Phenylalanine-4-hydroxylase is the enzyme that converts phenylalanine to tyrosine, and here it was the target for a nanobody of 115 residues.

Target sequence: MPKDTSYTSLHPDENGLFPYSADDDAVWGELFNRQMAFLPGKVAPEYLDGVGKLGLTADKTPQVKDIDARLGALTGAGAHGVPAIIPPSQFYDLLSQRKFPVATFLRRREHMDYIEEPDLFHEVFGHCPMLAHPDYADFIEGFGKRAIALGKGYSWHMFRLFWFTVEFGMIRTKDGLRAYGAGIVSSPSEAAHAMSDAPLMQEFDLLTVFRTPYRIDIVQPTYFVIDSFEQLARVLDADFAALIDKAKEMGDLPALFAAAKAV

Starting nanobody: QVQLQESGGGLVQPGGSLRLSCAASGSIAAMEALGWYRQPPGKQREWVATIMYRNLADYADSVKGRFAISRDNAKNTVYLQMNDLKPEDTAVYYCNARGSGVDSWGQGTQVTVSS

This is the structural model for those sequences.
Amino acid sequence: MPKDTSYTSLHPDENGLFPYSADDDAVWGELFNRQMAFLPGKVAPEYLDGVGKLGLTADKTPQVKDIDARLGALTGAGAHGVPAIIPPSQFYDLLSQRKFPVATFLRRREHMDYIEEPDLFHEVFGHCPMLAHPDYADFIEGFGKRAIALGKGYSWHMFRLFWFTVEFGMIRTKDGLRAYGAGIVSSPSEAAHAMSDAPLMQEFDLLTVFRTPYRIDIVQPTYFVIDSFEQLARVLDADFAALIDKAKEMGDLPALFAAAKAV
Amino acid sequence: QVQLQESGGGLVQPGGSLRLSCAASGSIAAMEALGWYRQPPGKQREWVATIMYRNLADYADSVKGRFAISRDNAKNTVYLQMNDLKPEDTAVYYCNARGSGVDSWGQGTQVTVSS
């Protein structure tokens, strides 16, 4: 049967709780178990530590309120449920407060292998565990503050930084390259791809990040590798306006993916 | 260059609704940002709405609450739902796609709000 491709944001009750069904709990548990069986040896140890610290399990769909409280106690971070569509200003404002905006719907069973839009699993399983790390939480806060200060004229390039760190970042560890980006850790195909020889692994460089085009509908042909989460936090020391202006003047680097088909 | 083609414009009475479509010749999922602009008679082109990854969508103040941008990646189409239309919304509406070294514009579709 044709599937309904739309999702509706859930709204919390007067106690701040979202109405997840037993079927949502089953979907969550299947997604959780699948990824946790795969991720050891592929993701940063700090990510797995965060999963444990947030009390994420296969047994029940997590409530944003509980994740928010746990992150608050750990690093002063948080999670905030949002509608499916929000303005970039609200997105950056929440990040500037160390709060991650969380889509509140969970994917339906027909989307177990792929969903185009971030859902609760992507947001909570993918993004929230890293916020238990203080340097990472500092990066999120500073990123949001810088994006606000720069304004709409810089939002596009600021989102490339988000894409190649928060969403698709890799880190060098003593045991090899590991993923910490939410788009990698929450996706079986992306996680397998990121650990293969197929993608180009680039040393993190902010100007190069600002110049690198991306697509949302493919496994990523390239990832940027940081040496530590302390290094990631120090990215905030850069003059973002000057670097983005320079990136605009130099133009984009050649895409490492096939161009969108032109006529 | 990605080719963009708008449709759905026309004549509508004040308070009416229209849905603009923008069909792309290539994958819109490859684009970092998709948007709508408009050019009112005798005025400069002005921004109307933008949608990015995570459905981050933003609107000009003059249309906020009345217009909704959306996309369907499977159909390679961007939409602008326009409700509660006013004579001030009369303009040629342009679709824009940005990303992958591309900044592409459609040819425009006329929207006229008049009794």
């Amino acid at each position: 049967m044709p599937k309904d491709t739309s999702y509706t944001s859930l709204h919390p009750d007067e106690n701040g709780l979202f109405p997840y069904s037993a079927d949502d709990d089953a979907v969550w548990g299947e997604l959780f178990n699948r990824q946790m069986a795969f991720l050891p040896g592929k993701v940063a140890p700090e990510y797995l530590d965060g999963v444990g610290k947030l009390g994420l399990t296969a047994d029940k769909t997590p409530q944003v309120k509980d994740i928010d409280a746990r992150l608050g106690a750990l690093t002063g971070a948080g999670a905030h449920g949002v509608p499916a569509i929000i303005p970039p200003s609200q997105f950056y404002d929440l990040l500037s407060q160390r709060k991650f905006p969380v889509a509140t719907f969970l994917r339906r069973r027909e989307h177990m292998d792929y969903i185009e839009e971030p859902d609760l699993f992507h947001e909570v399983f993918g993004h929230c565990p890293m916020l238990a790390h203080p340097d990472y939480a500092d990066f999120i806060e500073g990123f949001g503050k810088r994006a606000i200060a720069l304004g709409k004229g810089y939002s596009w390039h600021m989102f490339r930084l988000f894409w190649f760190t928060v969403e698709f970042g890799m880190i060098r560890t003593k045991d090899g390259l590991r993923a910490y980006g939410a788009g990698i850790v929450s996706s079986p195909s992306e996680a397998a791809h990121a650990m293969s020889d197929a993608p180009l692994m680039q040393e993190f460089d902010l100007l190069t990040v600002f110049r690198t085009p991306y697509r949302i509908d493919i496994v990523q042909p390239t990832y940027f590798v940081i040496d530590s989460f302390e290094q990631l936090a120090r990215v905030l020391d850069a003059d973002f306006a000057a670097l983005i202006d320079k990136a605009k003047e130099m133009g984009d680097l050649p895409a490492l993916f096939a161009a969108a088909k032109a006529v | 260059q990605v080719q963009l083609q708008e449709s759905g414009g026309g004549l509508v009475q004040p308070g009416g609704s229209l849905r603009l479509s923008c069909a792309a010749s290539g994958s819109i999922a490859a684009m970092e940002a998709l948007g709508w602009y408009r050019q009112p008679p005798g005025k400069q082109r002005e921004w109307v709405a933008t949608i990015m990854y995570r459905n981050l969508a933003d609107y000009a103040d003059s249309v906020k609450g009345r217009f909704a941008i959306s996309r369907d990646n499977a159909k390679n189409t961007v939409y602008l739902q326009m409700n509660d239309l006013k004579p001030e919304d009369t303009a040629v509406y342009y679709c824009n796609a940005r990303g992958s070294g591309v900044d592409s514009w459609g040819q425009g579709t006329q929207v006229t709000v008049s009794s």

The site combined helices and loops. The nanobody's CDR2 lay against the target's I86, P88, F91, F159 and W163, with charged groups such as E123 and K152 nearby. CDR1 met the target's W156 and its loop from Y214 to D217, while CDR3 reached W156 and F257. Numbering runs sequentially along each chain and follows no antibody scheme. All structures and binding effects below are computed estimates that only experiments could confirm.

The first mutant carried S27→Y in CDR1, where serine had hydrogen bonded to the target's D217. In this model, the binder appeared no better or worse at binding, and the starting design remained the current lead. Tyrosine only grazed the target's D217 and K261, suggesting that the hydrogen bond was dispensable.

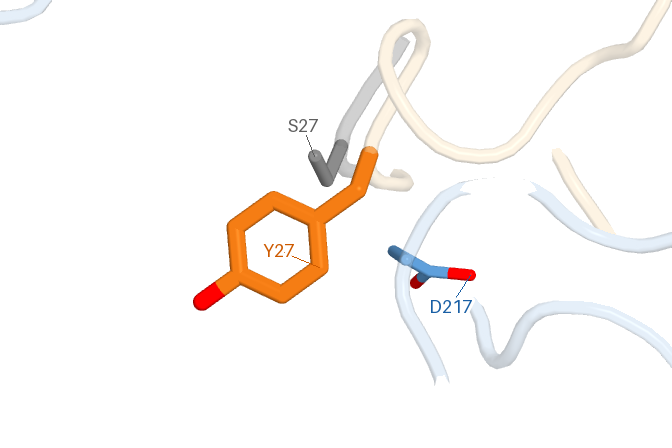
S27→Y beside the target's D217, with the old binder laid onto the new pose, the old side chain gray, the new one orange and target residues blue. Each close-up shows one of several predicted models, with close polar atoms joined by dashes; the text follows the consensus of the predictions, so the two can differ.

Y53→K, R54→L and D58→L came together in CDR2. Y53 had rested against the target's F159, W163, E167 and I216. R54 had lain against F91, F100, P118 and F159, bonding to the P101 backbone and pairing with E123, while D58 had touched P88 and paired with K152. This variant was predicted to bind far less tightly and was dropped. It could not be placed reliably on the target. Removing salt bridges while putting a charge among aromatic rings was a plausible cause, though no mutation could be singled out.

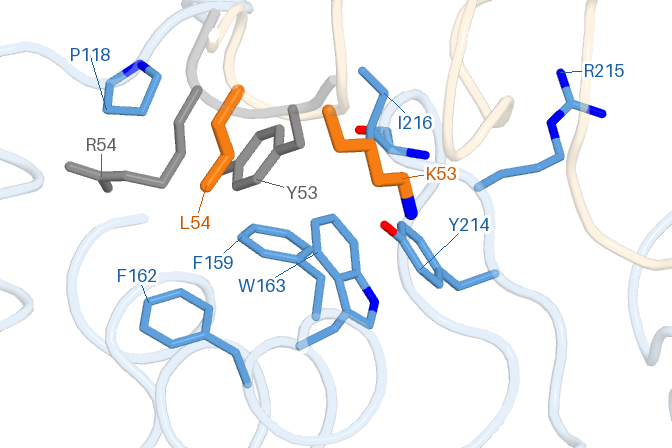
R54→L and Y53→K laid onto the earlier design's pose, near the target's P118, F159, W163 and I216.

M31→F replaced a CDR1 methionine that had just brushed the target's A260. With it applied, predicted binding was enhanced, and this mutant became the current lead. Phenylalanine made no consistent contact with the target, so the interface did not explain the gain. The ring may have helped to settle the loop.

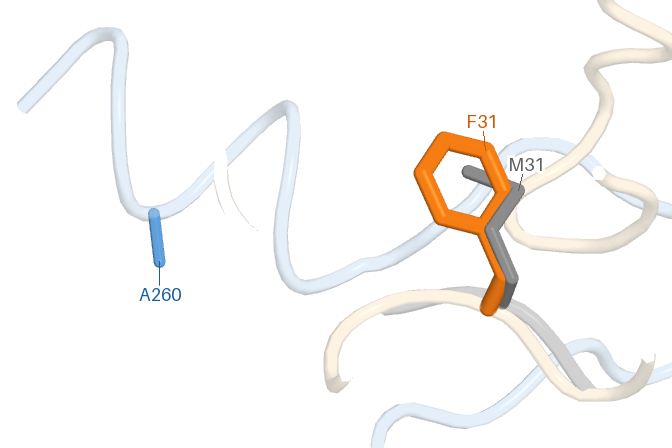
M31→F near the target's A260.

Another mutant combined A30→T, Y53→F and G99→N. A30 had touched the target's R215, and G99 had skimmed W156. Y53, in its hydrophobic surroundings, had also hydrogen bonded to E167. Estimated affinity declined sharply, and the mutations were discarded. T30 touched the target's R215 and A260, F53 sat against F159, F162 and W163 without the E167 bond, and N99 found no lasting partner. The binder's E32, R54 and S100 also lost contacts, so the damage seemed to spread across the loops.

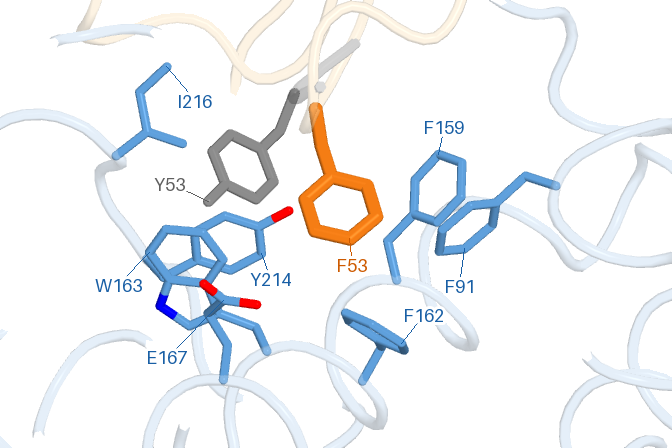
Y53→F among the target's F159, F162, W163 and E167.

S100→A altered a CDR3 serine that had leaned on the target's F257. For this binder, the mutation was computed to be neutral, and serine stayed. Alanine made only glancing contact with the target's Y214, F257 and A259, so the hydroxyl probably contributed little.

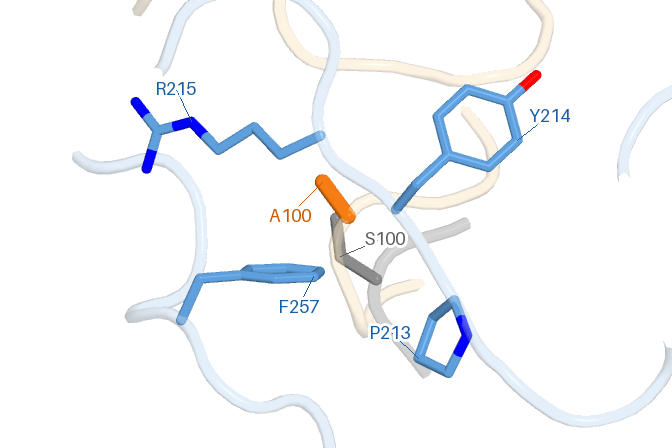
S100→A near the target's Y214 and F257.

A33→L enlarged a CDR1 residue in contact with the target's W156. There was reason to expect stronger binding, and the mutant became the current lead, now carrying F31 and L33. Leucine kept the W156 contact, the binder's E32 regained a hydrogen bond to that tryptophan, and the backbone of its G101 bonded to the target's D252. A larger aliphatic group may have covered the indole ring better and steadied its neighbors.

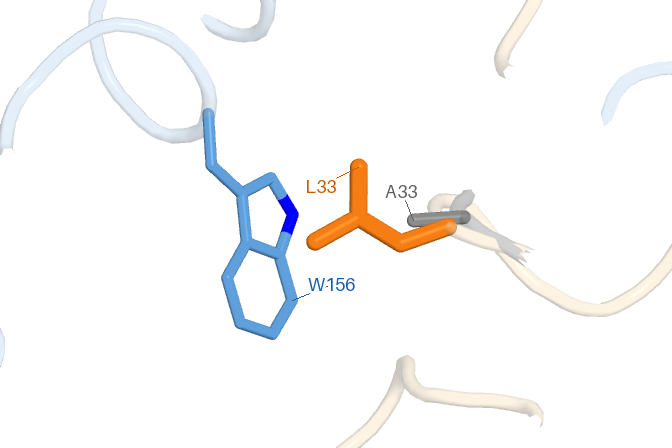
A33→L beside the target's W156.

S100→Y put a ring where the current lead's serine touched the target's P213 and F257. In the model, binding appeared unchanged, and the mutation was not kept. Tyrosine met the same residues, while the binder's R54 lost touch with the target's F100. The position seemed to have room for bulk without rewarding it.

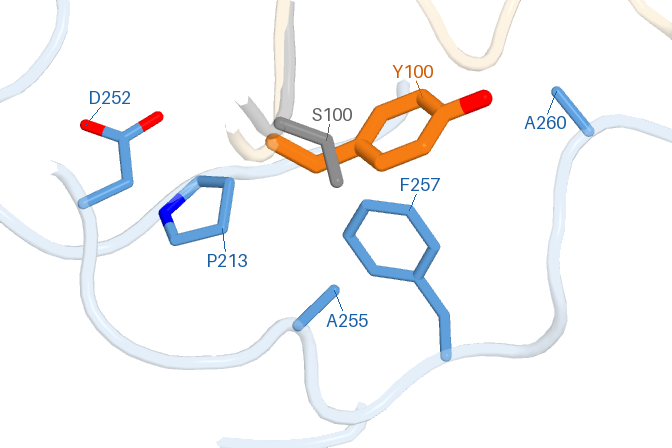
S100→Y near the target's P213 and F257.

S100→R placed a charge at that same contact with the target's P213 and F257. Taken alone, this variant was expected to bind less tightly, and it was set aside. Arginine reached the target's F257 and A259 but left P213 and formed no salt bridge. Since alanine and tyrosine had been tolerated, an unpaired charge against a nonpolar patch was a likelier problem than size.

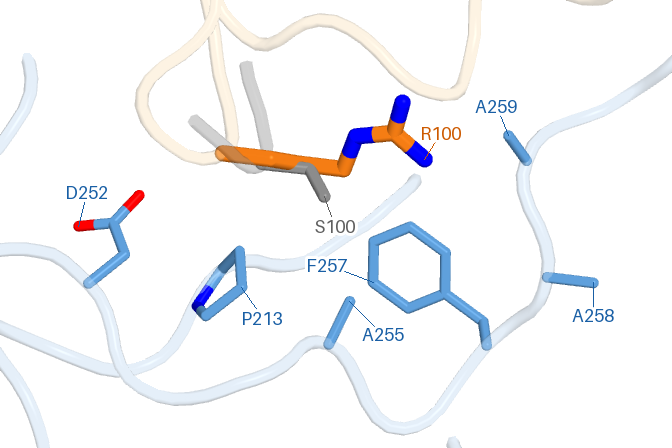
S100→R near the target's P213, F257 and A259.

N55→T, S100→F and G101→R were made together. N55 had touched the target's I85 and hydrogen bonded to E117, S100 had met P213 and F257, and the G101 backbone had bonded to D252. With these applied, modelled binding was greatly reduced, and the current lead stood. T55 moved to the target's A84 and P118 and gained a backbone bond to I86. The new phenylalanine spread across P213, P254, A255, F257 and A259, while R101 held no stable contact. Meanwhile the binder's Y53 and R54 lost some of their partners, so a wider CDR3 footprint may have come at the expense of CDR2.

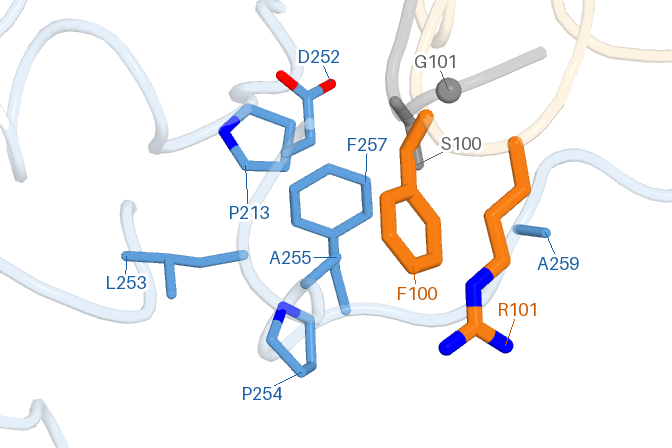
S100→F and G101→R near the target's P213, D252, A255 and F257.

L56→F changed a CDR2 leucine nestled among the target's I86, P88, F91 and F159. Predicted affinity fell below that of the current lead, so leucine stayed. The ring had the same neighbors, but the binder's R54 lost the target's F91 and F100, and its A29 lost a backbone bond to I216. The pocket probably fitted a branched leucine better than a flat ring, which displaced other parts of the binder.

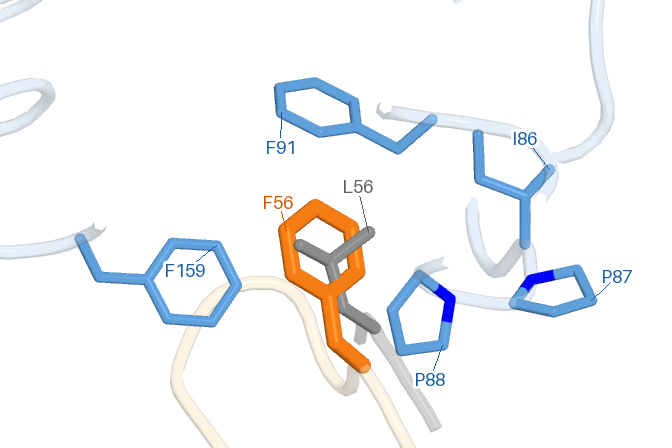
L56→F among the target's I86, P88, F91 and F159.

The next mutant joined S27→T, Y53→L and N55→E. S27 had bonded to the target's D217, Y53 had touched P118, F159, W163, E167 and I216, and N55 had met I85 and E117. Together, the mutations were computed to hinder binding and were not retained. T27 made a backbone bond to the target's A260, L53 kept F159, W163 and I216, and E55 touched P118 and made a backbone bond to I86. The binder's R54 lost its hold on the target's F91, F100 and P101, which may have mattered more than the new bonds.

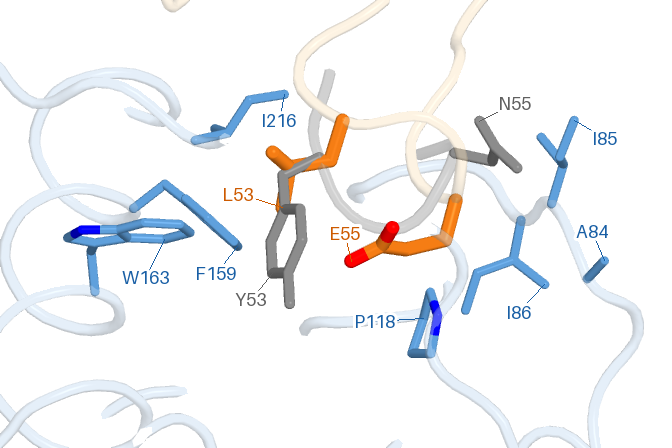
Y53→L and N55→E near the target's I86, P118, F159 and W163.

A30→Q, Y53→N and R98→I replaced residues that had touched, respectively, the target's R215, the patch around F159 and W163, and W156. Binding was expected to be neither stronger nor weaker, and the current lead was unchanged. Q30 made only light contacts, N53 hydrogen bonded to the target's Y214 and touched I216, and I98 stayed against W156. The binder's M52 gained the target's S155 and W156, while its S27 and A29 let go of D217 and I216. Gains may have offset losses, and a ring at position 53 was apparently not essential in this combination.

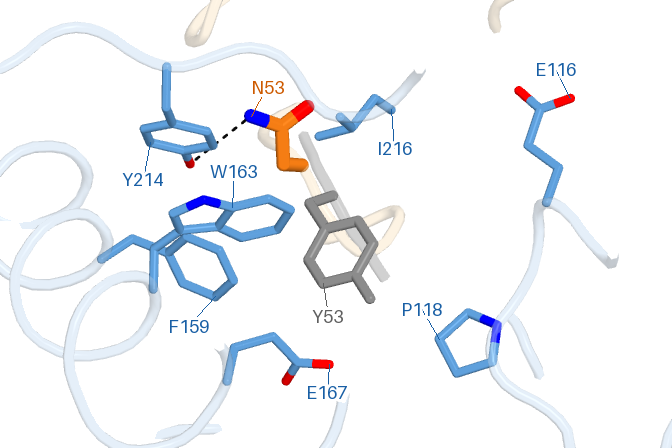
Y53→N near the target's F159, W163, Y214 and I216.

L56→H replaced the leucine enclosed by the target's I86, P88, F91 and F159. In this model, it left the binder much worse at binding, and it was rejected. Histidine kept the target's P88, F91 and F159 but lost I86, and the backbone bond from the binder's A57 to I86 disappeared. Histidine probably shared phenylalanine's awkward shape and added the cost of burying polar atoms.

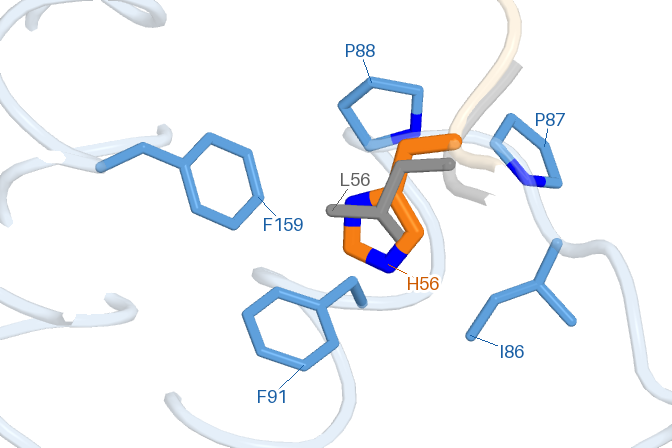
L56→H among the target's I86, P88, F91 and F159.

S27→V, A29→P and A30→T all fell in CDR1. S27 had bonded to the target's D217, A29 had touched I216 and D217 with a backbone bond to I216, and A30 had met R215. This variant was predicted to bind much less tightly and went no further. T30 kept the target's R215, but V27 and P29 had no stable contacts, and the binder's L33 lost W156. Proline restricts the backbone and lacks an amide hydrogen, so it may have distorted the loop, although it was never tested alone.

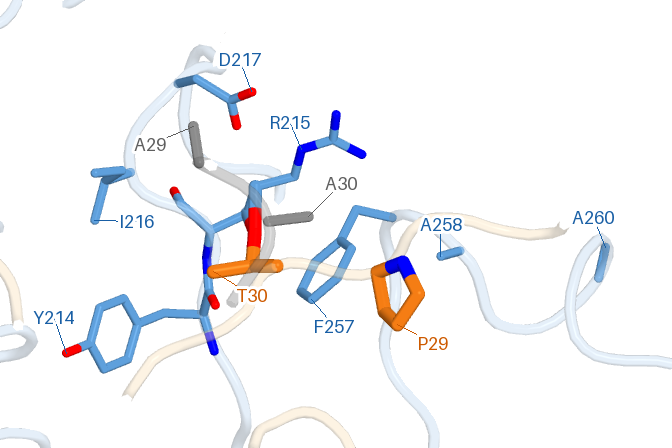
A30→T and A29→P near the target's R215, I216 and D217.

A57→Y added a large side chain to a CDR2 residue whose backbone had bonded to the target's I86. With it applied, computed binding was greatly reduced, and alanine stayed. The backbone bond survived and tyrosine also touched the target's I85, so the contacts did not account for the loss. Crowding beside the paired backbones was one possibility.

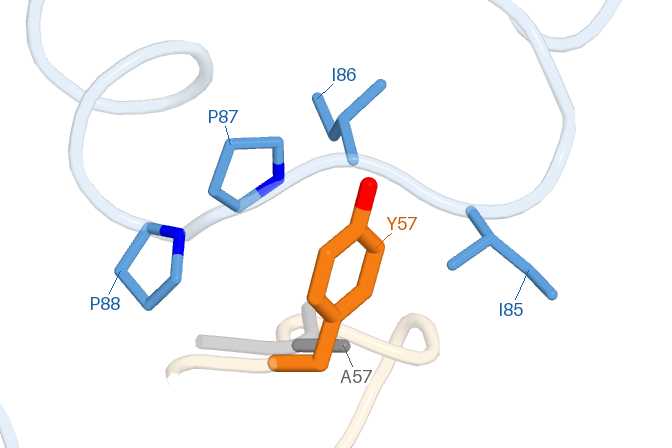
A57→Y beside the target's I85 and I86.

D58→E lengthened an acid that had touched the target's P88 and formed a salt bridge with K152. Estimated affinity declined, and aspartate was kept. Glutamate preserved both interactions and lay against K152 as well, leaving no obvious cause. The longer, more flexible chain may have been costlier to hold in place.

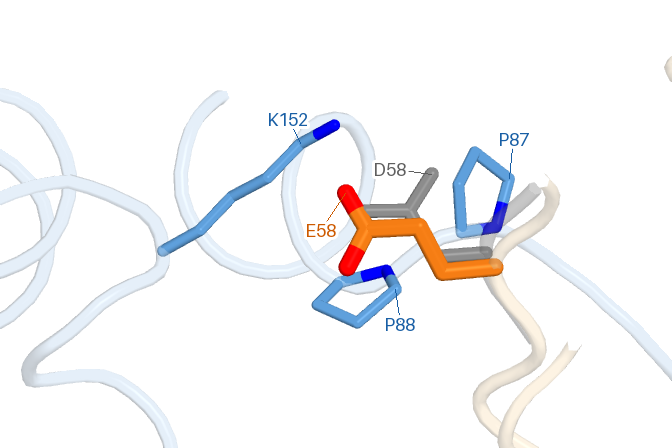
D58→E near the target's P88 and K152.

A29→L, S100→A and D103→N were combined in one mutant. A29 had touched the target's I216 and D217 and made a backbone bond to I216, S100 had met P213 and F257, and D103 had no regular partner. The set was predicted to help binding and became the current lead. L29 kept alanine's interactions and extended to the target's E116, A100 touched F257, and N103 stayed clear of the target. Leucine's extra reach was a plausible contributor, since S100→A had been neutral in an earlier lead, but removing the charge at position 103 could also have helped.

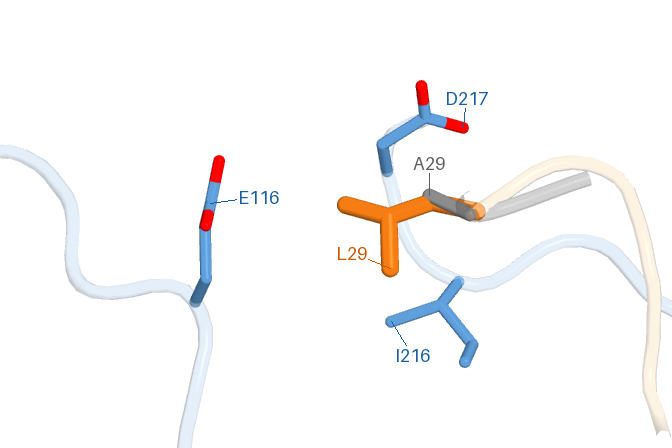
A29→L beside the target's E116, I216 and D217.

That mutant was the best design overall, carrying A29→L, M31→F, A33→L, S100→A and D103→N. It was predicted to bind far better than the starting nanobody, with a confidently modelled interface.

Final nanobody: QVQLQESGGGLVQPGGSLRLSCAASGSILAFELLGWYRQPPGKQREWVATIMYRNLADYADSVKGRFAISRDNAKNTVYLQMNDLKPEDTAVYYCNARGAGVNSWGQGTQVTVSS

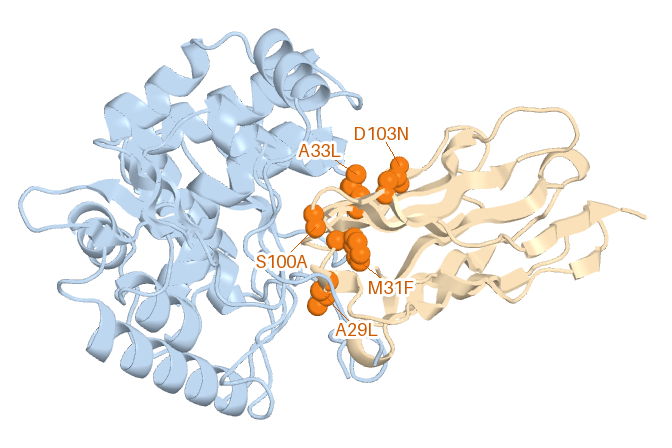
The whole final complex, with the target pale blue, the binder pale orange and the side chains that differ from the start as orange spheres.

For this target, the predictions favored keeping CDR2 as it began. That meant leucine at binder position 56 in the pocket of I86, P88, F91 and F159, a small residue at 57 with its backbone paired to I86, and a short acid at 58 facing K152. Binder R54 bridged to the target's E123 and E167, and Y53 covered F159 and W163, though neither was mutated alone and Y53 was replaceable in one combination.

In CDR1, the predictions favored phenylalanine at 31 and leucine at 33 against the target's W156, alongside binder E32 paired with the target's R160. Leucine at 29, with its backbone bond to the target's I216, was favored as part of a set. Binder position 27 tolerated tyrosine, and position 100 accepted uncharged residues, small or large, near the target's F257. The predictions argued against rings at 56, bulk at 57, a longer acid at 58 and arginine at 100, and less certainly against proline at 29 or combinations that loosened R54.